The target was the ribosome maturation factor RimP from Treponema.

Target sequence: MEFILKKDIPYFSDCEPLVENSGFKLVDLNVFKRQDSWQVKAVIKGEKGVSVKDCASIHRILQARLEAILSSQDVVMEVSSPGINRVIKRSTELFAFKGEQAEIWDSAITEWRRGILKEVTEKNVTLTVNDTDIVIPYENIKKARCNL

Starting nanobody, numbered sequentially along the chain: QVQLVESGGGLVQAGDSLRLSCAASGRTFSDHAMGWFRQALGKEREFVAVISSNGSFLYYTDSVKGRFTISRDNAKNTVYLQMNSLKPEDTAVYYCARGKTDIFETDDGLGDVDYWGQGTQVTVSS

Predicted starting complex, target first:
Amino acid sequence: MEFILKKDIPYFSDCEPLVENSGFKLVDLNVFKRQDSWQVKAVIKGEKGVSVKDCASIHRILQARLEAILSSQDVVMEVSSPGINRVIKRSTELFAFKGEQAEIWDSAITEWRRGILKEVTEKNVTLTVNDTDIVIPYENIKKARCNL
Amino acid sequence: QVQLVESGGGLVQAGDSLRLSCAASGRTFSDHAMGWFRQALGKEREFVAVISSNGSFLYYTDSVKGRFTISRDNAKNTVYLQMNSLKPEDTAVYYCARGKTDIFETDDGLGDVDYWGQGTQVTVSS
């Protein structure tokens, strides 16, 4: 799992409030230029899942904002759900799964910890395992799975 | 009247790739969203992927995300589905679909469709 801060993900702070105001969480955002067009991959999460309708709605909002920020109308956007049993790629994704079941490979004990993701900060997570809170710093998280 | 003709299906082994094509008749192809759906034996037709008329919106069902890529060529009136890392559970008849408008925006995508192709069989053996 890559450690990264939300502020270091390009355009994440511009997009996250728009997604949240629509009733979803922004799990991840990738924005990059390929040849003559901007490529955007947004992963969103909803309490009742994510439908084609939901993705189309989020697309309209994010497309308008990103066209303005990038000064380009040539923006191709994929909007998707996180997928079941998601392998977390970047630490910022964990914020969207707060309060949910997670599995973390903790290198400090060389074992999987499984429990409720109680808290997510910029430095660590708190996992509740059998009513016991365990604080795991990001440097000890080798692998994480969410949306179980 | 619009006709959609799929091609590129076949029998492959798990891990293989296939590219489906769908040729559309008519002069308004570039005004419409396009999609791929599939129906496995004994199951309901399900959404796979969609692309808006100008290509600015793409959406994939969870089970194909990262493996399948939808694209379109408006000059050739054709939509494609590149299917990589195929699994036995991808076995189905794949249908090309044309949207009523420039984007798919119903819950399951089915309500957006005005024309269906005849389907092409994809079979993935282990």

All the structures and outcomes here came from computer prediction, and none was checked by experiment.

## Mutant 1: S56Q/F57Y/Y59F

We begin in the binder's CDR2, with the starting nanobody as the reference. Ser56 had a backbone-to-backbone hydrogen bond with Met77 of the target. Phe57 lay against the target's Cys55, Ala56, His59 and Val79, and Tyr59 against its Val52 and Cys55.

By the score, the mutant was about level with the reference, which stayed in place.

Gln56 kept the backbone bond, touched the target's Val75, and added hydrogen bonds to Gln63 and the backbone of Gln73. Tyr57 still met Cys55, His59 and Val79, and now hydrogen-bonded to the backbone of Ala56. Phe59 kept the old contacts and reached Ser80. Both aromatic rings survived, which may be why little changed, although opposing effects could have cancelled. Notice that extra hydrogen bonds brought no predicted gain.

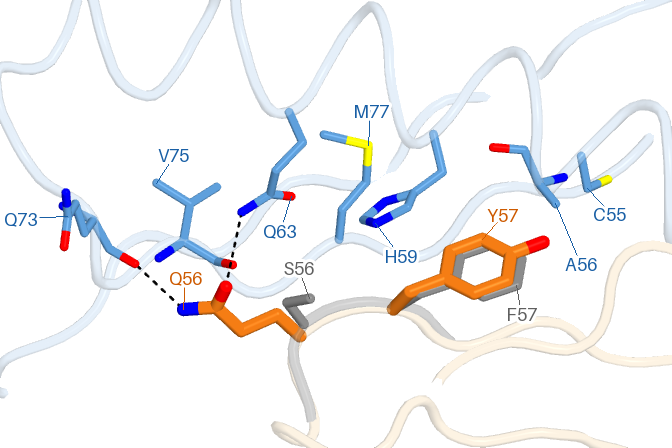
F57Y and S56Q near the target's Cys55, Ala56, His59, Gln63 and Met77, with old side chains in gray, new ones in orange and target residues in blue. The close-ups each come from a single predicted structure, whose polar contacts are dashed; only those that persist from model to model count as bonds in the text.

## Mutant 2: D107N

Over in CDR3, the binder's Asp107 made a hydrogen bond from its backbone to that of the target's Val52. This mutation removed the charge while keeping the size.

The ranking was essentially unchanged, and the mutation was not kept.

Asn107 preserved the backbone bond, and also touched and hydrogen-bonded to the target's Ser51. Apparently neither the negative charge nor the added polar contact counted for much here.

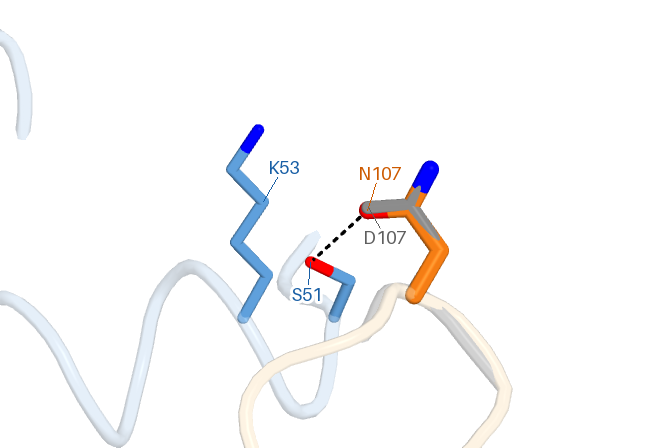
D107N beside the target's Ser51 and Lys53.

## Mutant 3: D107Y

The same Asp107, with its backbone bond to the target's Val52, was next replaced by a large aromatic residue.

This mutant ranked lower than the reference and was set aside.

The model could not place it on the target with confidence, so there were no new contacts to interpret. Since asparagine had been tolerated, lost charge was an unlikely cause. The ring may have been too bulky for this spot.

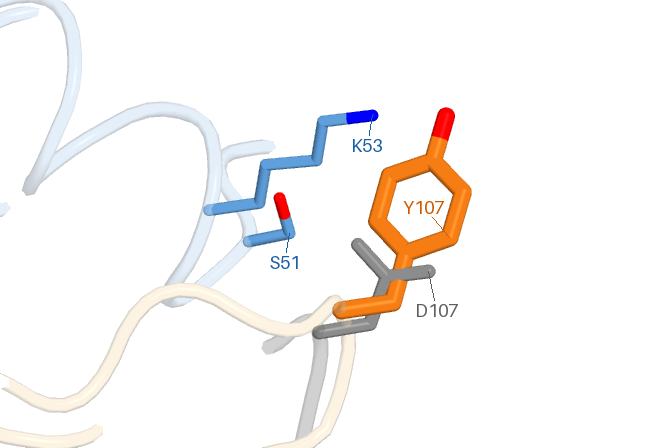
D107Y with the target's Ser51 and Lys53.

## Mutant 4: S56F/T106D/D107L

Here both loops changed at once. All three of the old binder residues had made backbone-to-backbone hydrogen bonds with the target: Ser56 with Met77, Thr106 with Lys53, and Asp107 with Val52.

The result was a predicted gain, and this mutant became the reference.

Phe56 held on to Met77 and laid its ring along the target's Asp74, Val75 and Val76. In CDR3 both backbone bonds disappeared, with Asp106 only grazing Val52 and Leu107 resting against it. That valine also gained the binder's Phe57 as a neighbor and lost the framework residue Phe47. Covering the target's valines with nonpolar side chains plausibly helped, but no single mutation could be given the credit.

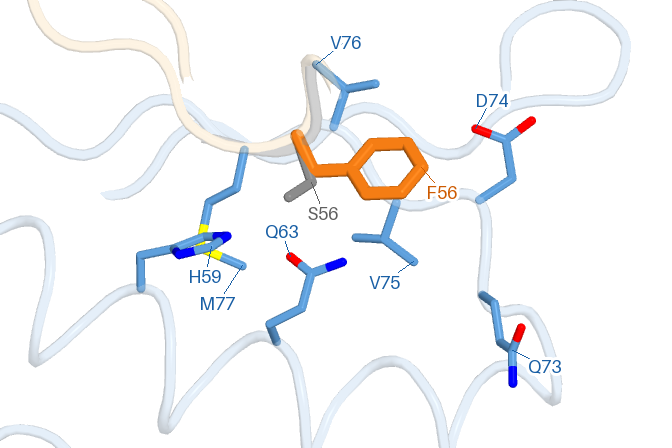
S56F among the target's His59, Gln63, Asp74, Val75, Val76 and Met77.

## Mutant 5: F57L

In the new reference, the binder's Phe57 touched Val52, Cys55, Ala56 and His59 on a target helix, and Val79 on a strand. Leucine offered a smaller side chain that was still hydrophobic.

By the model, the mutant was far less likely to bind, so Phe57 stayed.

No reliable complex emerged. A broad, flat ring can probably span the surface between helix and strand in a way leucine cannot, which would also fit the earlier tolerance of tyrosine.

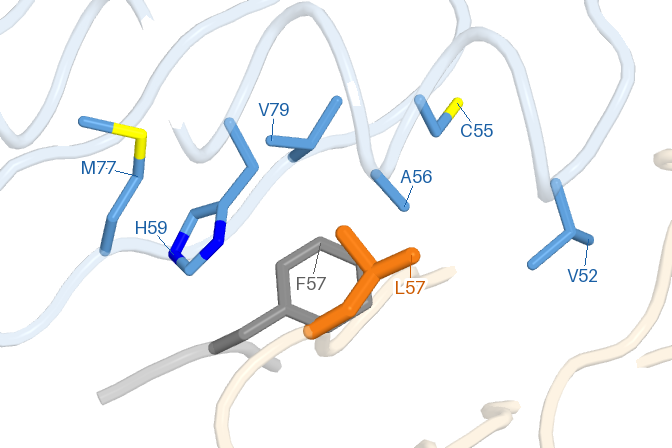
F57L with the target's Val52, Cys55, Ala56, His59, Met77 and Val79.

## Mutant 6: D106L

The binder's Asp106 had only marginal contact with the target's Val52. This mutation put a nonpolar side chain in its place.

The predicted loss was large, and the reference stood.

The model found no convincing arrangement of the two proteins, and so slight an original contact did not explain that. Perhaps this position faced solvent or helped shape CDR3, either of which could favor a small polar residue.

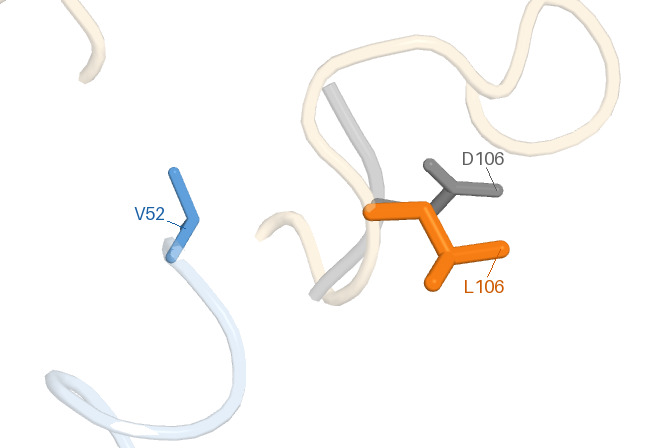
D106L next to the target's Val52.

## Mutant 7: F104S

Phe104, also in the binder's CDR3, just brushed the target's Val52. Serine removed its ring altogether.

The mutant proved far inferior by the score and was dropped.

Its placement was uncertain, and again the target contacts offered little explanation. One possibility is that the ring supported the loop from within the nanobody. A residue can matter while hardly meeting the target.

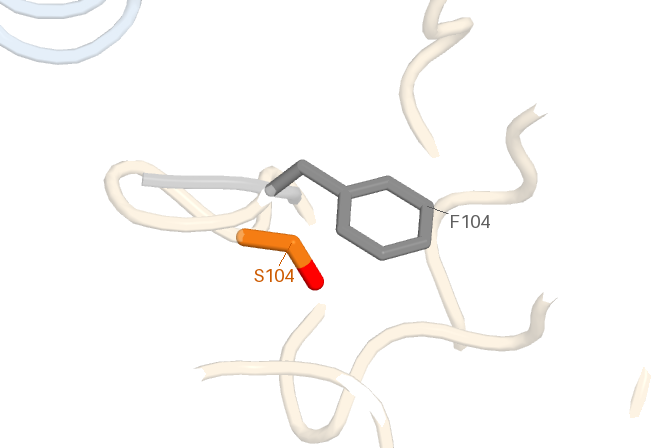
F104S, with no target residue near enough to be drawn.

## Mutant 8: F57I

We return to the binder's Phe57 and its target neighbors Val52, Cys55, Ala56, His59 and Val79. This time the replacement was isoleucine, which branches close to the backbone.

It ranked far lower than the reference, which was retained.

As with leucine, the model gave no trustworthy binding geometry. Two differently shaped aliphatic residues had now fared alike, suggesting that this patch needed the ring and that hydrophobicity alone was insufficient.

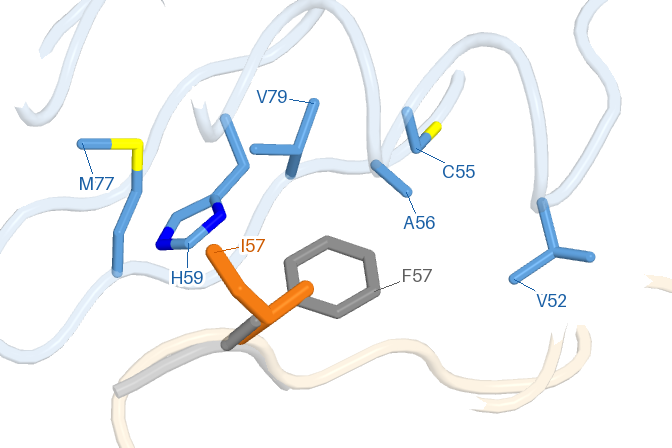
F57I, laid onto the reference's pose, with the target's Val52, Cys55, Ala56, His59, Met77 and Val79.

## Mutant 9: G55F

Gly55 of the binder sat in CDR2, at the very edge of contact with the target's Val76. Phenylalanine put a large ring where there had been no side chain.

A large predicted loss followed, and glycine was kept.

With no dependable model of the complex, the reason remained a guess. Glycine permits backbone angles that other residues resist, so the mutation may have distorted the turn leading into the binder's contact residues at 56 to 59.

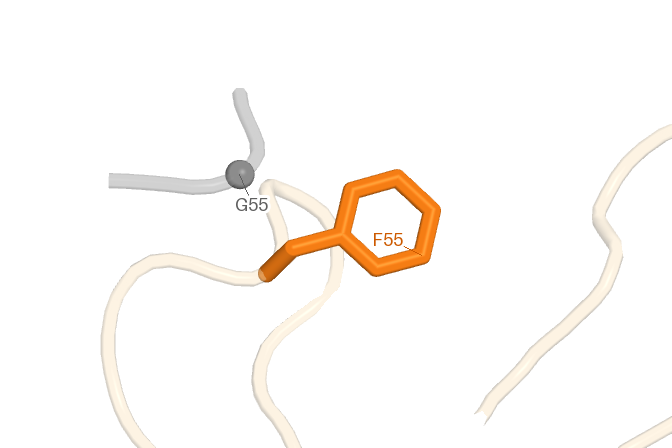
G55F, where no target residue lies close enough to be shown.

## Mutant 10: D106N

The binder's Asp106, still only skimming the target's Val52, was now exchanged for its neutral counterpart.

This mutant was superior by the score and took over as the reference.

Asn106 touched Val52 just as lightly, so the contacts did not account for the gain. Taken with the leucine result, it suggested that the position preferred a side chain that was polar but uncharged.

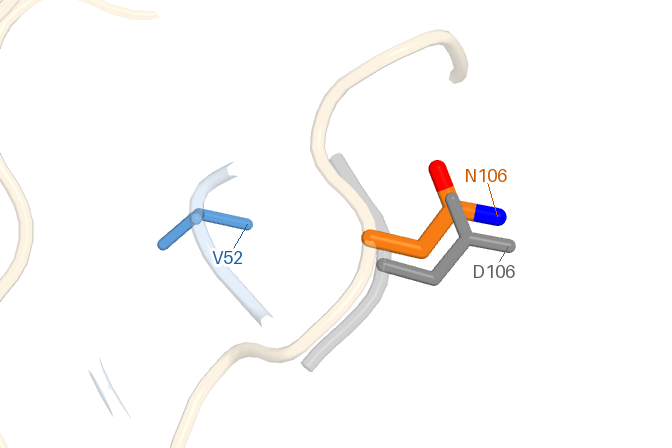
D106N alongside the target's Val52.

## Mutant 11: F56T

In this reference, the ring of the binder's Phe56 lay against the target's Asp74 and Val76, while its backbone hydrogen-bonded to His59 and Met77. Threonine brought a much smaller side chain with a hydroxyl group.

The model judged the mutant more likely to bind, and it became the new reference.

Thr56 gave up the ring's contacts but kept both backbone bonds. It added a side-chain hydrogen bond to His59 and touched Gln63, and the binder's Leu58 now rested against Met77. A compact polar residue probably suited this end of the helix and let the neighboring backbone settle closer. The ring that arrived with mutant 4 was evidently dispensable.

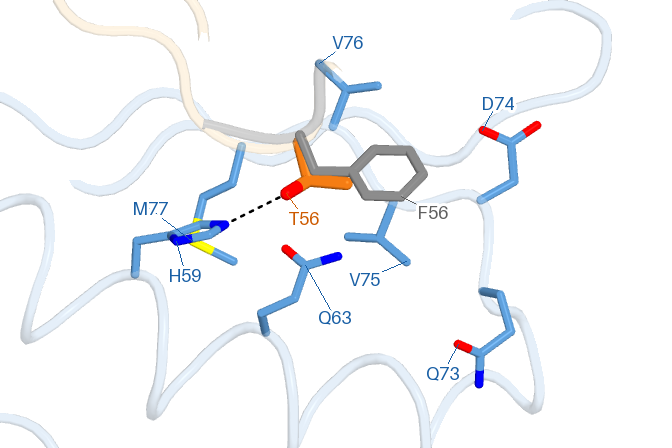
F56T surrounded by the target's His59, Gln63, Asp74, Val76 and Met77.

## Mutant 12: G55N/F57L/Y59L

These three mutations all fell in the binder's CDR2. Gly55 had faint contact with the target's Val76, Phe57 covered the patch from Val52 across to Val79, and Tyr59 leaned on Val52 and Cys55.

By the score, the combination was far inferior, and none of it was carried forward.

The model could not settle on a bound position. F57L had produced a large loss alone in an earlier reference and may have been enough here, so little could be concluded about the other two mutations.

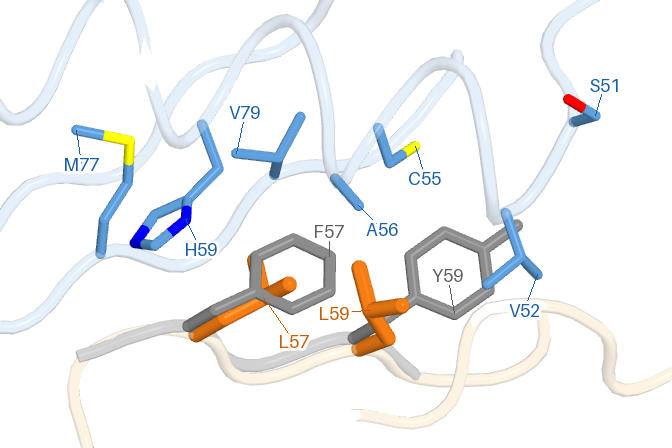
F57L and Y59L with the target's Val52, Cys55, Ala56, His59, Met77 and Val79.

## Mutant 13: F57I

Isoleucine was tried at binder position 57 again, now alongside Thr56 and Asn106. The phenylalanine it replaced still touched the target's Val52, Cys55, Ala56, His59 and Val79.

Once more the mutant ranked far lower, leaving the reference unchanged.

No credible complex was predicted. The gains at positions 56 and 106 apparently could not make up for the missing ring.

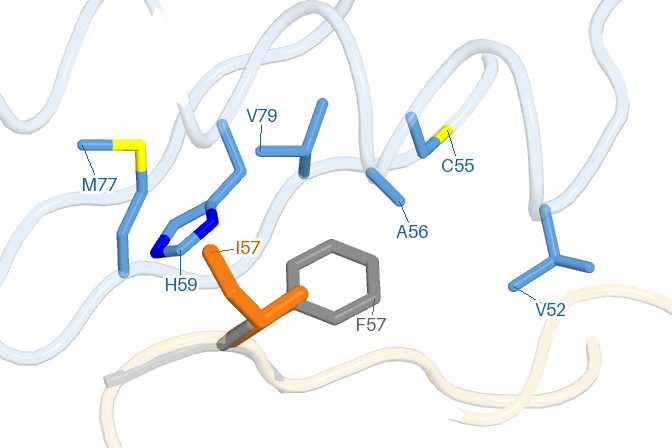
F57I, overlaid on the reference's pose, near the target's Val52, Cys55, Ala56, His59, Met77 and Val79.

## Mutant 14: F104L/E105D/L107F

In the binder's CDR3, Phe104 grazed the target's Val52, Glu105 lay against Lys53, and Leu107 sat against Val52. The mutations shrank the first two side chains and enlarged the third.

Together they gave a large predicted loss and were discarded.

Each new residue kept its predecessor's contact, and the framework's Asp62 gained a hydrogen bond to the target's Ser81. In CDR2, however, Thr56 lost touch with Gln63 and Leu58 with Met77, hinting that the nanobody had shifted. Removing the ring at 104 and adding one at 107 both echoed earlier losses, but the blame could not be divided.

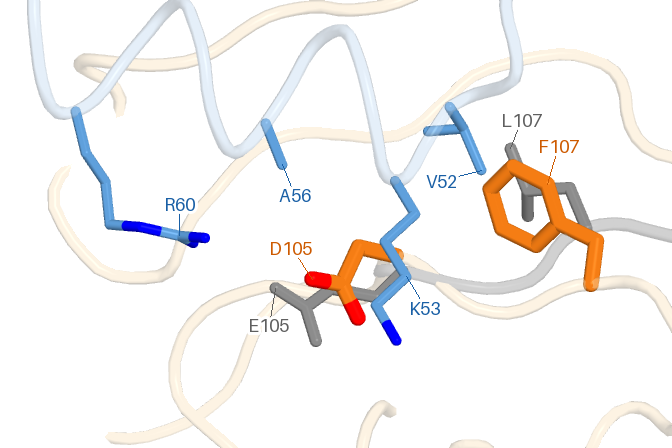
E105D and L107F with the target's Val52, Lys53, Ala56 and Arg60.

## Mutant 15: I103F

The binder's Ile103, in CDR3, rested against Ala56 on the target helix. Phenylalanine placed a larger, aromatic side chain there.

The mutant was much less likely to bind, according to the model, and Ile103 was retained.

Phe103 kept Ala56 and reached the target's His59, while the binder's Thr56 lost its contact with Gln63. The ring may have crowded His59, which Thr56 and Phe57 already engaged, though these small changes did not fully explain so large a drop.

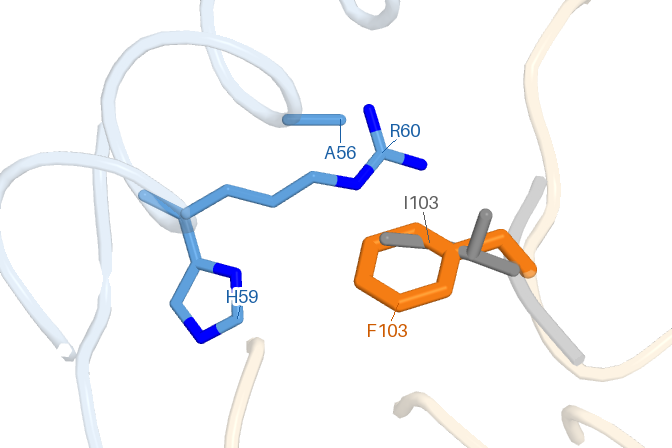
I103F beside the target's Ala56, His59 and Arg60.

## What the target wants

The best design was mutant 11, which differed from the start by S56T/T106N/D107L. It ranked far higher than the starting nanobody, and its interface was predicted with confidence.

Its sequence: QVQLVESGGGLVQAGDSLRLSCAASGRTFSDHAMGWFRQALGKEREFVAVISSNGTFLYYTDSVKGRFTISRDNAKNTVYLQMNSLKPEDTAVYYCARGKTDIFENLDGLGDVDYWGQGTQVTVSS

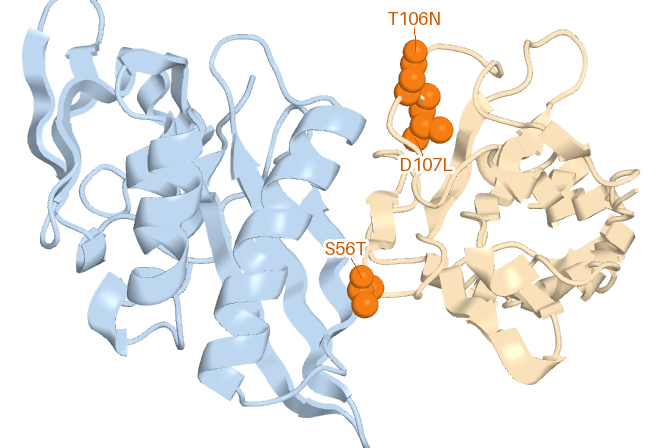
The whole final complex, with the target in pale blue, the binder in pale orange and the side chains that differ from the start as orange spheres.

The predictions favored an interface built around CDR2. There the backbone of the binder's Thr56 and Leu58 paired with the target strand at Met77 and Val79, while the side chain of Leu58 lay along Val76, Met77 and Glu78. Position 57 needed an aromatic ring to bridge that strand and the helix, and position 56 did best with threonine, which could hydrogen-bond to His59. The binder's Tyr59 covered Val52 and Cys55. From the framework, Tyr60 met the target's Glu78 and Lys65 met Ser80 and Ser81, though neither was varied.

In CDR3, the model favored modest side chains against the helix: Ile103 on the target's Ala56, Glu105 by Lys53 and Leu107 on Val52, although the last two were never tested alone. It also preferred neutral, polar asparagine at 106, and keeping Gly55 and Phe104 despite their slight contact.

The predictions argued against aliphatic residues at binder position 57, leucine at 106, serine at 104, and aromatic rings at 55, 103 or 107.